Tuning a nanobody against an archaeal MoaD/ThiS protein

The target is a MoaD/ThiS family protein from a Thorarchaeota archaeon, part of a group of small, ubiquitin-like sulfur carriers.

Target sequence: MSVTIILRGSIAVHVKLSRYDVEIGDDTILREVLQTLVGKFTEIQHFWSTPDLIDRDTLVLLNETDIGLTGGLDSKVSQGDIIIILPLVHGG

The binder is a nanobody, starting from this sequence: QVQLVESGGGLVQAGDSLRLSCAASGLTLNKYVMGWFRQAPGREREFVASIYRDRVLEYGTDSVKGRFAISRDNAKNTMYLQMNSLKPEDTAVYYCAAESLLSRGRGYEYWGQGTQVTVSS

Here is the predicted structure of the unmutated complex.
């Protein structure tokens, strides 16, 4: 089982791949997926060492839905899910 | 049929403000990453700003970030670029564009025809 992570915008300029596949098991949550991403790919780890830094610095979508609506880093993931990571400017 | 139509360009003096509009038909802005680009004569097209739904994603340079503001109005299906403190270096044709979230690295799929902004010193 796997999920796909897609990096967009300026994030993608600094990494070798814009698309990453991450293997998952039963009852996997998004935090675990992002931990695998940062641990497995050195080019990602240079920007973020933890899932919490990714969630702080980017807009993360799970199947086109902001993860704030699906449980944040505790969101459950399933086979074939698509996670999109977009740069984010704090507005206001 | 998808169309993106820019308006609001013109000739202004340095220090002036302009607001550009991008009216969309045939697509719903909320389903796309929407962006502004610009191209000056003899230069490559450059990224200015992008927005997804109500979230501003990025600005192309720090100079733009402090002076330009991207926004949208869902009811009018229209995106805006507020440009303040304009400089002669901002002179360019400004384009709006739309990119699908699931695009496989193909970049922005739909482009407007552009609107000219000219800033005299």
């Amino acid at each position: 089982m796997s999920v796909t992570i897609i990096l967009r915008g300026s994030i993608a300029v600094h990494v070798k791949l814009s698309r990453y596949d991450v293997e998952i098991g039963d009852d996997t949550i998004l935090r675990e997926v992002l931990q695998t991403l940062v641990g497995k790919f050195t080019e990602i780890q240079h920007f973020w060492s933890t899932p919490d830094l990714i969630d702080r610095d980017t807009l993360v979508l799970l199947n086109e839905t902001d993860i704030g609506l699906t449980g944040g880093l505790d969101s459950k993931v399933s086979q074939g899910d698509i996670i999109i990571i977009l740069p984010l400017v704090h507005g206001g | 049929q998808v169309q993106l139509v820019e308006s609001g360009g013109g000739l202004v003096q340095a220090g002036d403000s302009l607001r550009l509009s991008c009216a969309a038909s045939g697509l719903t802005l909320n389903k796309y990453v929407m962006g502004w680009f610009r191209q000056a004569p003899g230069r490559e097209r450059e990224f200015v700003a992008s927005i997804y739904r109500d979230r501003v994603l990025e600005y192309g340079t720090d100079s733009v970030k402090g002076r330009f503001a991207i926004s949208r109005d869902n009811a009018k299906n229209t995106m805006y670029l507020q440009m303040n403190s304009l400089k002669p270096e901002d002179t360019a044709v400004y384009y709006c564009a739309a990119e699908s979230l699931l695009s496989r690295g193909r970049g922005y799929e739909y482009w407007g025809q552009g609107t000219q902004v000219t800033v005299s010193s």

Both chains are numbered sequentially, without an antibody numbering scheme. The site on the target is a sheet face bearing Leu59, Leu61, Ile82, Ile84 and Leu86, with Pro87, Leu88 and Val89 leading into the tail. Around it lie Arg8, Ser10, Arg19, Glu64 and Asp66.

Structures and outcomes here are computed rather than measured, with each mutation's effect inferred from how a structure prediction model scores the interface. Every trial mutates the nanobody and is compared with the parent, the best design so far.

The first trial is R53Y+L57F+Y59W+R104S. In CDR2, Leu57 rests on the target's Leu86 and Pro87 and pairs its backbone with Leu88 and Val89, while Tyr59 leans on Val89. Arg53 only grazes Glu64, and CDR3's Arg104 grazes Arg8. The variant is far inferior by the score, and the model cannot place it reliably. Larger rings may crowd the target's tail, but four mutations share the blame.

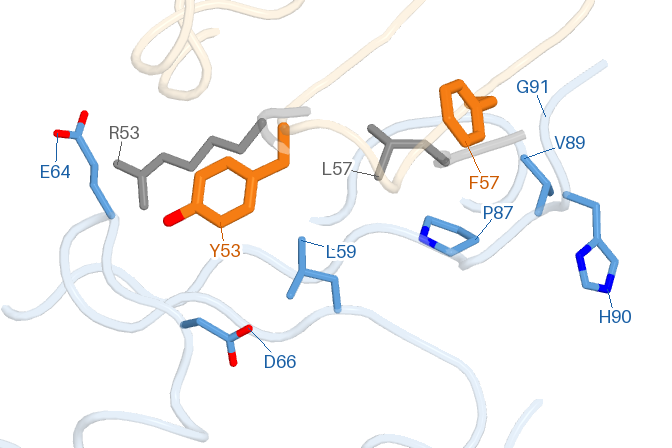
L57F and R53Y near Leu59, Glu64, Asp66, Pro87 and Val89, with old side chains gray, new ones orange and target residues blue. Only one of the repeated predictions is pictured each time, with dashes for its possible hydrogen bonds; some don't hold up in repeat predictions, and the text doesn't count them.

L57D+R104H revisits the leucine on Leu86 and Pro87 and the arginine skimming Arg8. Predicted binding is much weaker, again without a trustworthy pose. Aspartate is the likelier cause, since burying a charge against nonpolar side chains is costly.

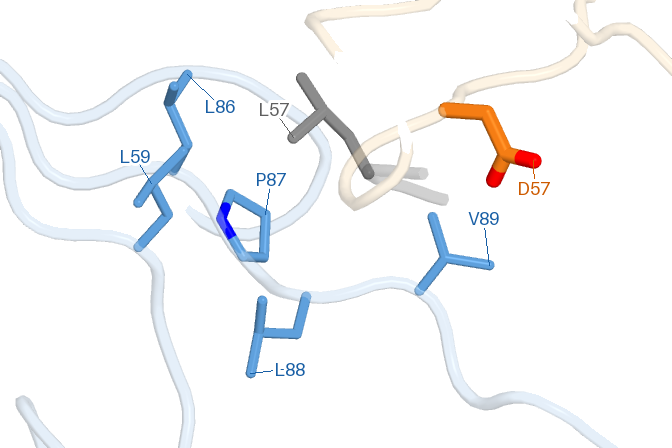
L57D beside the target's Leu59 and Leu86 through Val89.

R104P changes that lightly engaged arginine alone. The score is essentially level, and the parent stays. Proline makes no lasting contact and the nanobody's Leu101 slips off Glu64, suggesting that neither Arg104 nor that contact matters much.

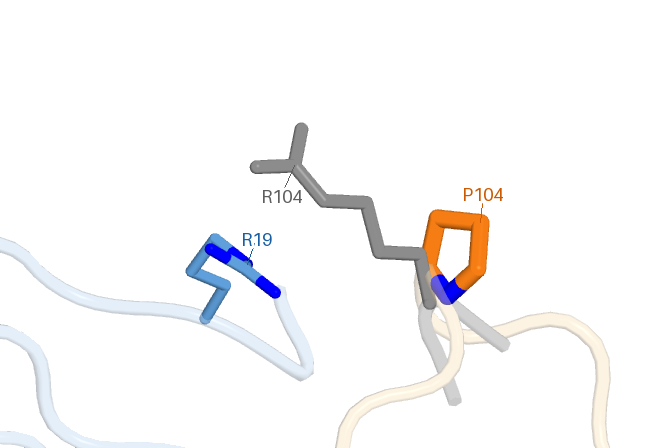
R104P near the target's Arg19.

Y52F+L57I trims the hydroxyl from Tyr52, which lies on the target's Leu61 and Leu86, and reshapes Leu57 against the tail. Conservative as it looks, the pair is far inferior by the score and has no dependable pose. Isoleucine branches next to the backbone and may fit poorly here, though neither mutation is isolated.

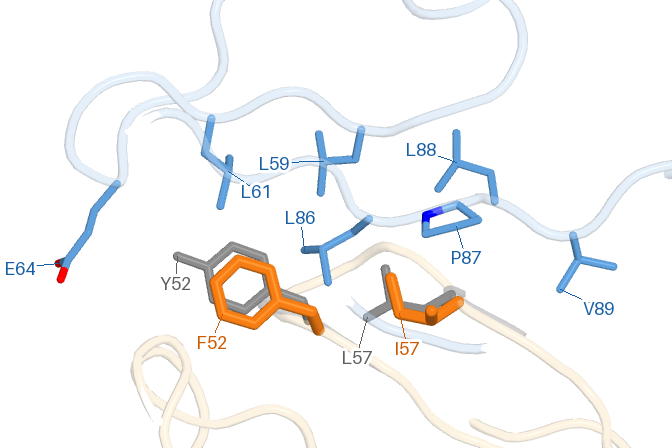
L57I and Y52F among the target's Leu59, Leu61, Leu86, Pro87 and Leu88.

E58Y replaces a glutamate that touches the target's Pro87 and hydrogen bonds to both the side chain and backbone of Ser10. This one mutation is predicted to weaken binding greatly, leaving the pose uncertain. A compact carboxylate can accept both bonds, which a bulky tyrosine probably cannot reproduce.

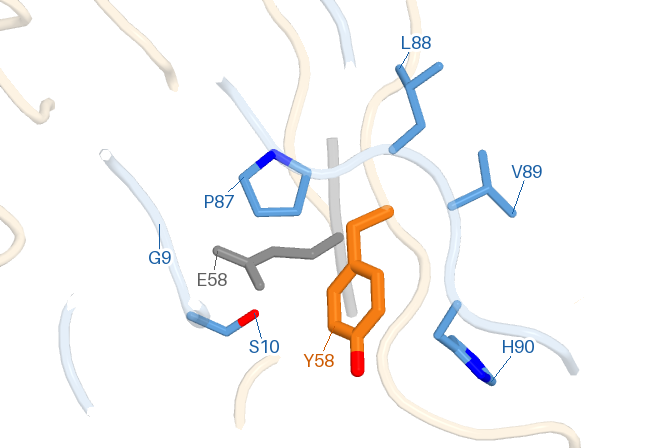
E58Y near the target's Gly9, Ser10 and Pro87.

E99I+S103L alters two CDR3 partners of the target's Arg8: Glu99 forms a salt bridge with it, and Ser103 bonds through its backbone. The result is inferior by the score. Leu103 keeps the backbone bond, but Ile99 merely packs against the arginine. The loop gains hydrogen bonds to Arg8, Ala12 and Arg19, while Leu101 leaves Leu61 and Glu64. The lost charge pairing and packing may outweigh those gains.

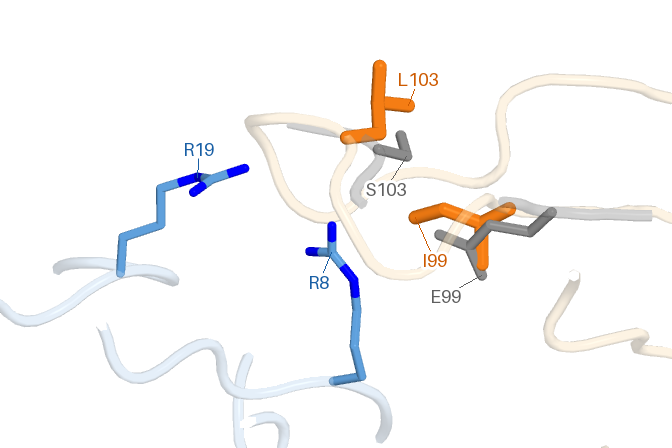
S103L and E99I near the target's Arg8 and Arg19.

Next comes L57M+E58M+S100Q+L101Y. Leu57 and Glu58 hold the tail and Ser10, and Ser100 brushes Arg8. Leu101 covers the target's Leu61, Glu64 and Ile84, with a backbone bond to Arg8. The model predicts much weaker binding and finds no convincing arrangement. Losing the carboxylate at 58 could be enough, although the others may contribute.

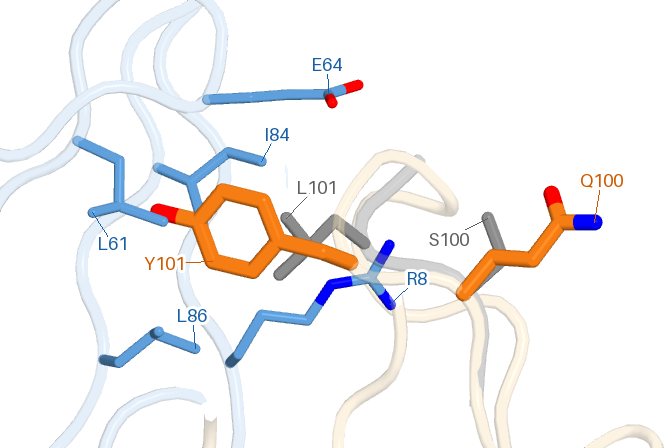
L101Y and S100Q laid onto the parent's pose, near Arg8, Leu61, Glu64, Ile84 and Leu86.

V56E+L102N makes two nonpolar residues polar. Val56 meets the target's Val89 through both side chain and backbone, and Leu102 sits on Ile82. This variant is predicted to bind more weakly. Glu56 still touches Val89 but loses the backbone bond, Asn102 only skims its neighbors, and the nanobody's Arg55 leaves Leu88. A looser hold on the tail is one plausible explanation.

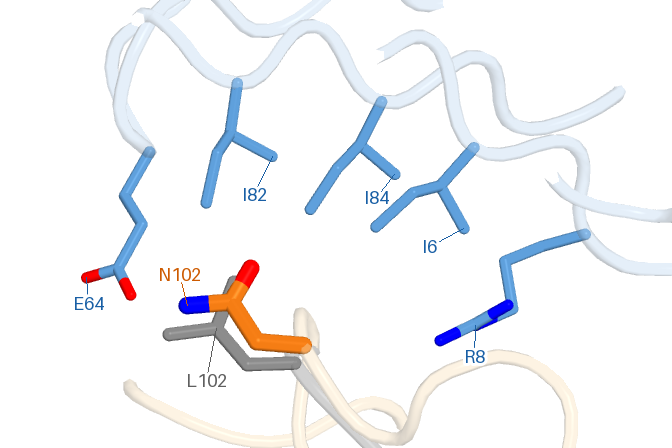
L102N among the target's Ile6, Arg8, Glu64, Ile82 and Ile84.

G105E adds a side chain to a CDR3 glycine that scarcely reaches the target's Arg8. It is superior by the score and becomes the parent. Glu105 bonds to Arg8 through its backbone, and neighboring Arg106 reaches the backbones of Ala12, Val15 and Lys16, although Leu101 leaves Leu61 and Glu64. Acid may suit this basic region, but no new salt bridge appears. E99I+S103L produced several of the same shifts, so contacts alone do not explain the gain.

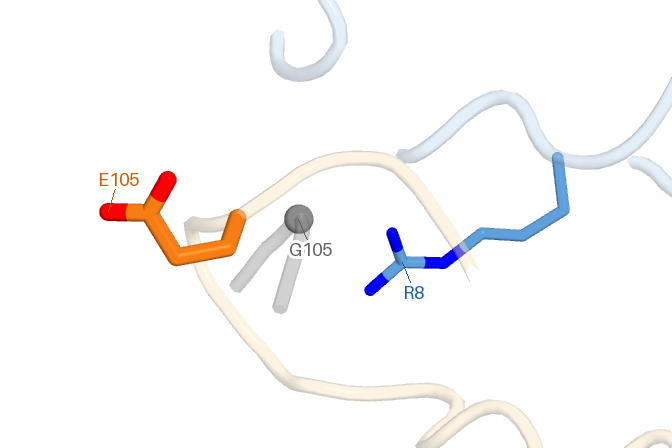
G105E beside the target's Arg8.

R55I+L101Y changes Arg55, which lies across the target's Leu59 and Leu88 and pairs with Asp66, and Leu101, now on Ile84 with its backbone bonded to Arg8. Predicted binding falls sharply, and no reliable pose emerges. Isoleucine offers Asp66 no polar partner, and tyrosine may be too large at 101; either could be responsible.

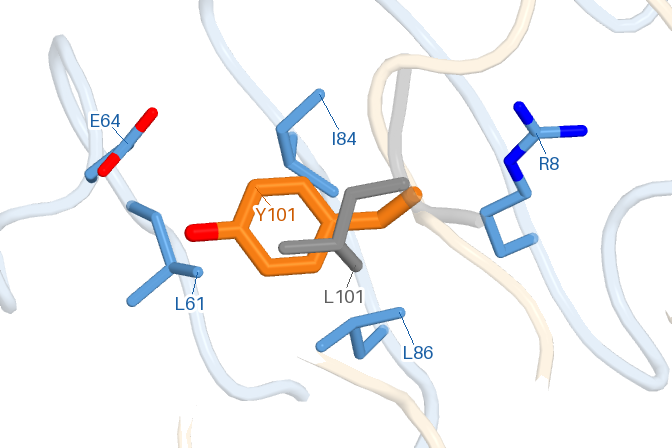
L101Y near the target's Arg8, Leu61, Glu64, Ile84 and Leu86.

V33I+R55Y changes the same arginine along with CDR1's Val33, which touches the target's Leu86. The pair is predicted to bind more tightly and is carried forward. Tyr55 packs against Leu59, Asp66 and Leu88 and hydrogen bonds to Asp66. Ile33 now meets Arg8, while the Glu99 salt bridge and Arg106's bond to Lys16 drop out. A ring with a polar tip seems suited to leucines bordered by an acid, though Ile33 may share the credit.

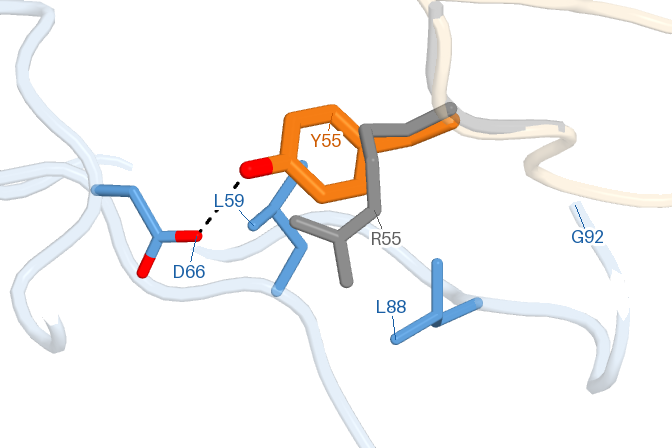
R55Y among the target's Leu59, Asp66 and Leu88.

I33W+R53Y+Y55I+E58V alters Ile33 on Arg8, Arg53 at the fringe of Glu64, Tyr55 by Asp66 and Glu58 on Ser10. By the score it is far inferior, with its placement unresolved. Isoleucine and valine cannot make the side-chain hydrogen bonds to Asp66 and Ser10, a likely cost whatever the new rings do.

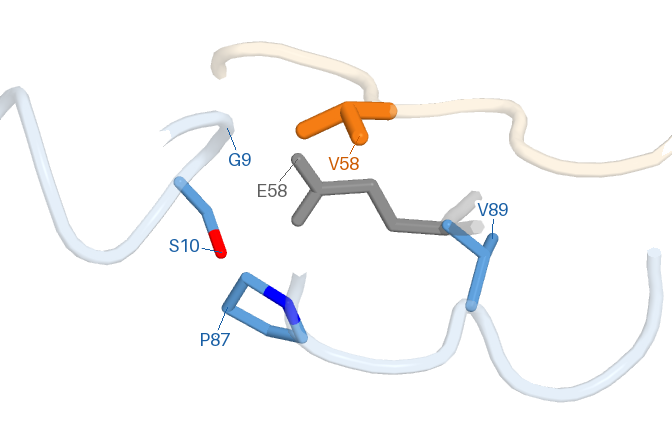
E58V near the target's Gly9, Ser10, Pro87 and Val89.

I33Q+E58I+L102W+R104Y also changes Ile33 and Glu58. With them go Leu102, on Ile82 and backbone-bonded to Arg19, and Arg104, now pressed against that like-charged target arginine. Much weaker binding is predicted, with no credible pose. Any relief from charge repulsion is apparently overwhelmed, perhaps again by the loss of Glu58.

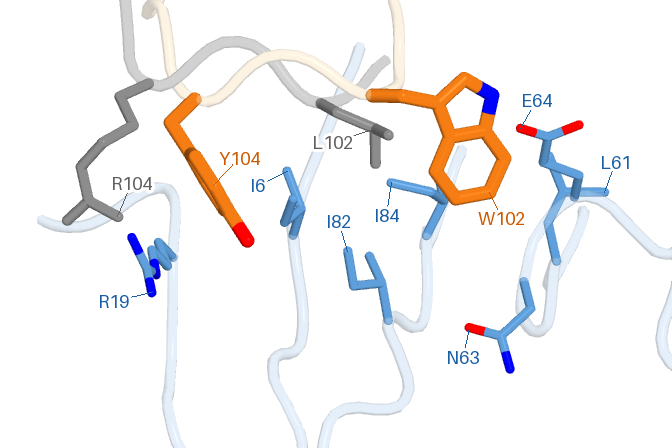
L102W and R104Y near the target's Ile6, Arg19, Glu64, Ile82 and Ile84.

Y52F+S100G+L102Y+R106P changes Tyr52 on Leu61 and Leu86, Ser100 with its backbone bond to Arg8, Leu102 on Ile82, and Arg106, now barely reaching Lys16 and Ser18. The combination is superior by the score and takes over as parent. Phe52 keeps both leucines, pointing to L57I as the earlier pair's problem. Tyr102 spans Ile82 and Ile84 and hydrogen bonds to Glu64, Pro106 rests on Ala12 and Ser18, and Gly100 loses its bond. The nanobody's Lys31 and Arg53 also form salt bridges with Glu64. Broader coverage probably helps, but no single mutation can claim the gain.

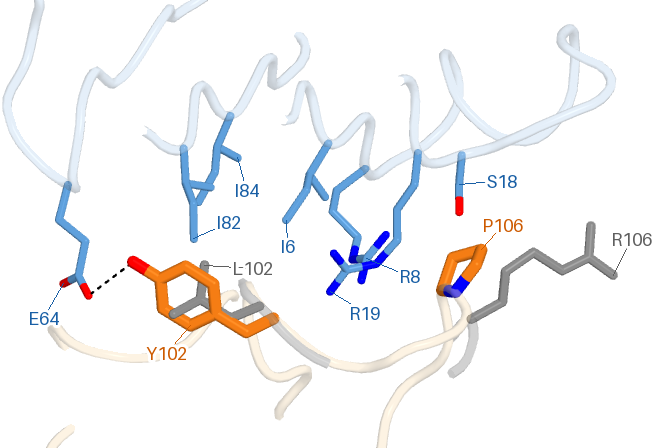
L102Y and R106P near the target's Arg8, Ser18, Arg19, Glu64, Ile82 and Ile84.

L29I+Y102T changes Leu29, which has no consistent target contact, and the tyrosine spanning Glu64, Ile82 and Ile84. Predicted binding is about the same, so the parent remains. Thr102 touches Ile6 and keeps the backbone bond to Arg19, while the Lys31 salt bridge and Pro106's contact with Ala12 disappear. The ring at 102 thus looks dispensable.

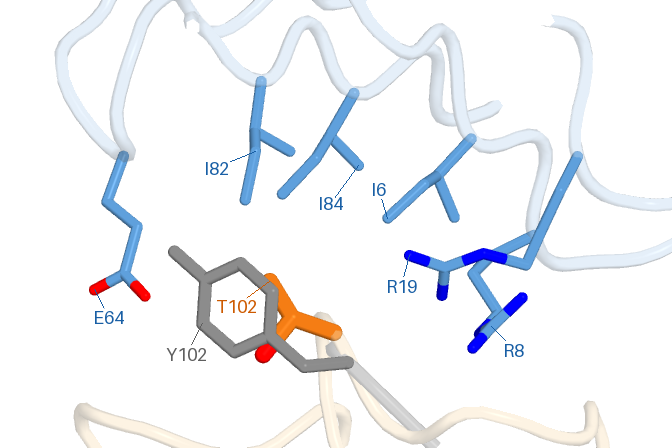
Y102T among the target's Ile6, Arg19, Glu64, Ile82 and Ile84.

T28S+L29I alters two CDR1 residues with no stable hold on the target. The score barely moves, and neither mutation is kept. Both still lack steady contacts, and Lys31 again loses Glu64, suggesting that this salt bridge adds little.

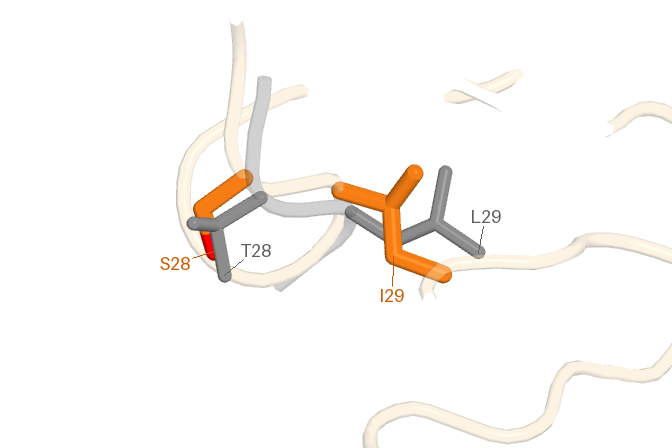
T28S and L29I, with no target residue close enough to be drawn.

The best design carries V33I+Y52F+R55Y+S100G+L102Y+G105E+R106P. It is far superior to the start by the score, with a confidently predicted interface in which Glu99 again pairs with Arg8.

Final sequence: QVQLVESGGGLVQAGDSLRLSCAASGLTLNKYIMGWFRQAPGREREFVASIFRDYVLEYGTDSVKGRFAISRDNAKNTMYLQMNSLKPEDTAVYYCAAEGLYSREPGYEYWGQGTQVTVSS

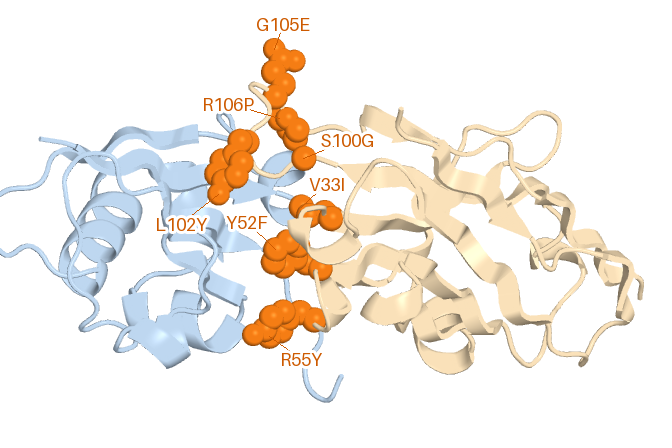
The final complex, with the target pale blue, the nanobody pale orange and side chains that differ from the start as orange spheres.

Against this target, the predictions favor a CDR2 that pairs its backbone with the tail through Val56 and Leu57 and anchors on Ser10 through Glu58. Every variant replacing Leu57 or Glu58 fares far worse, though only E58Y stands alone. They also favor an aromatic ring at 52 over the target's Leu61 and Leu86, and a side chain at 55 that covers Leu59 and Leu88 while offering Asp66 a polar group.

In CDR3, the favored pattern is glutamate at 99 and 105, leucine at 101 on the target's Ile84, and backbone bonds to Arg8 and Arg19. Positions 28, 29, 102 and 104 allow some variation. The changes to avoid are any that remove Glu58 or reshape Leu57 and, on evidence from combined mutations only, isoleucine at 55, acid at 56 and tyrosine at 101.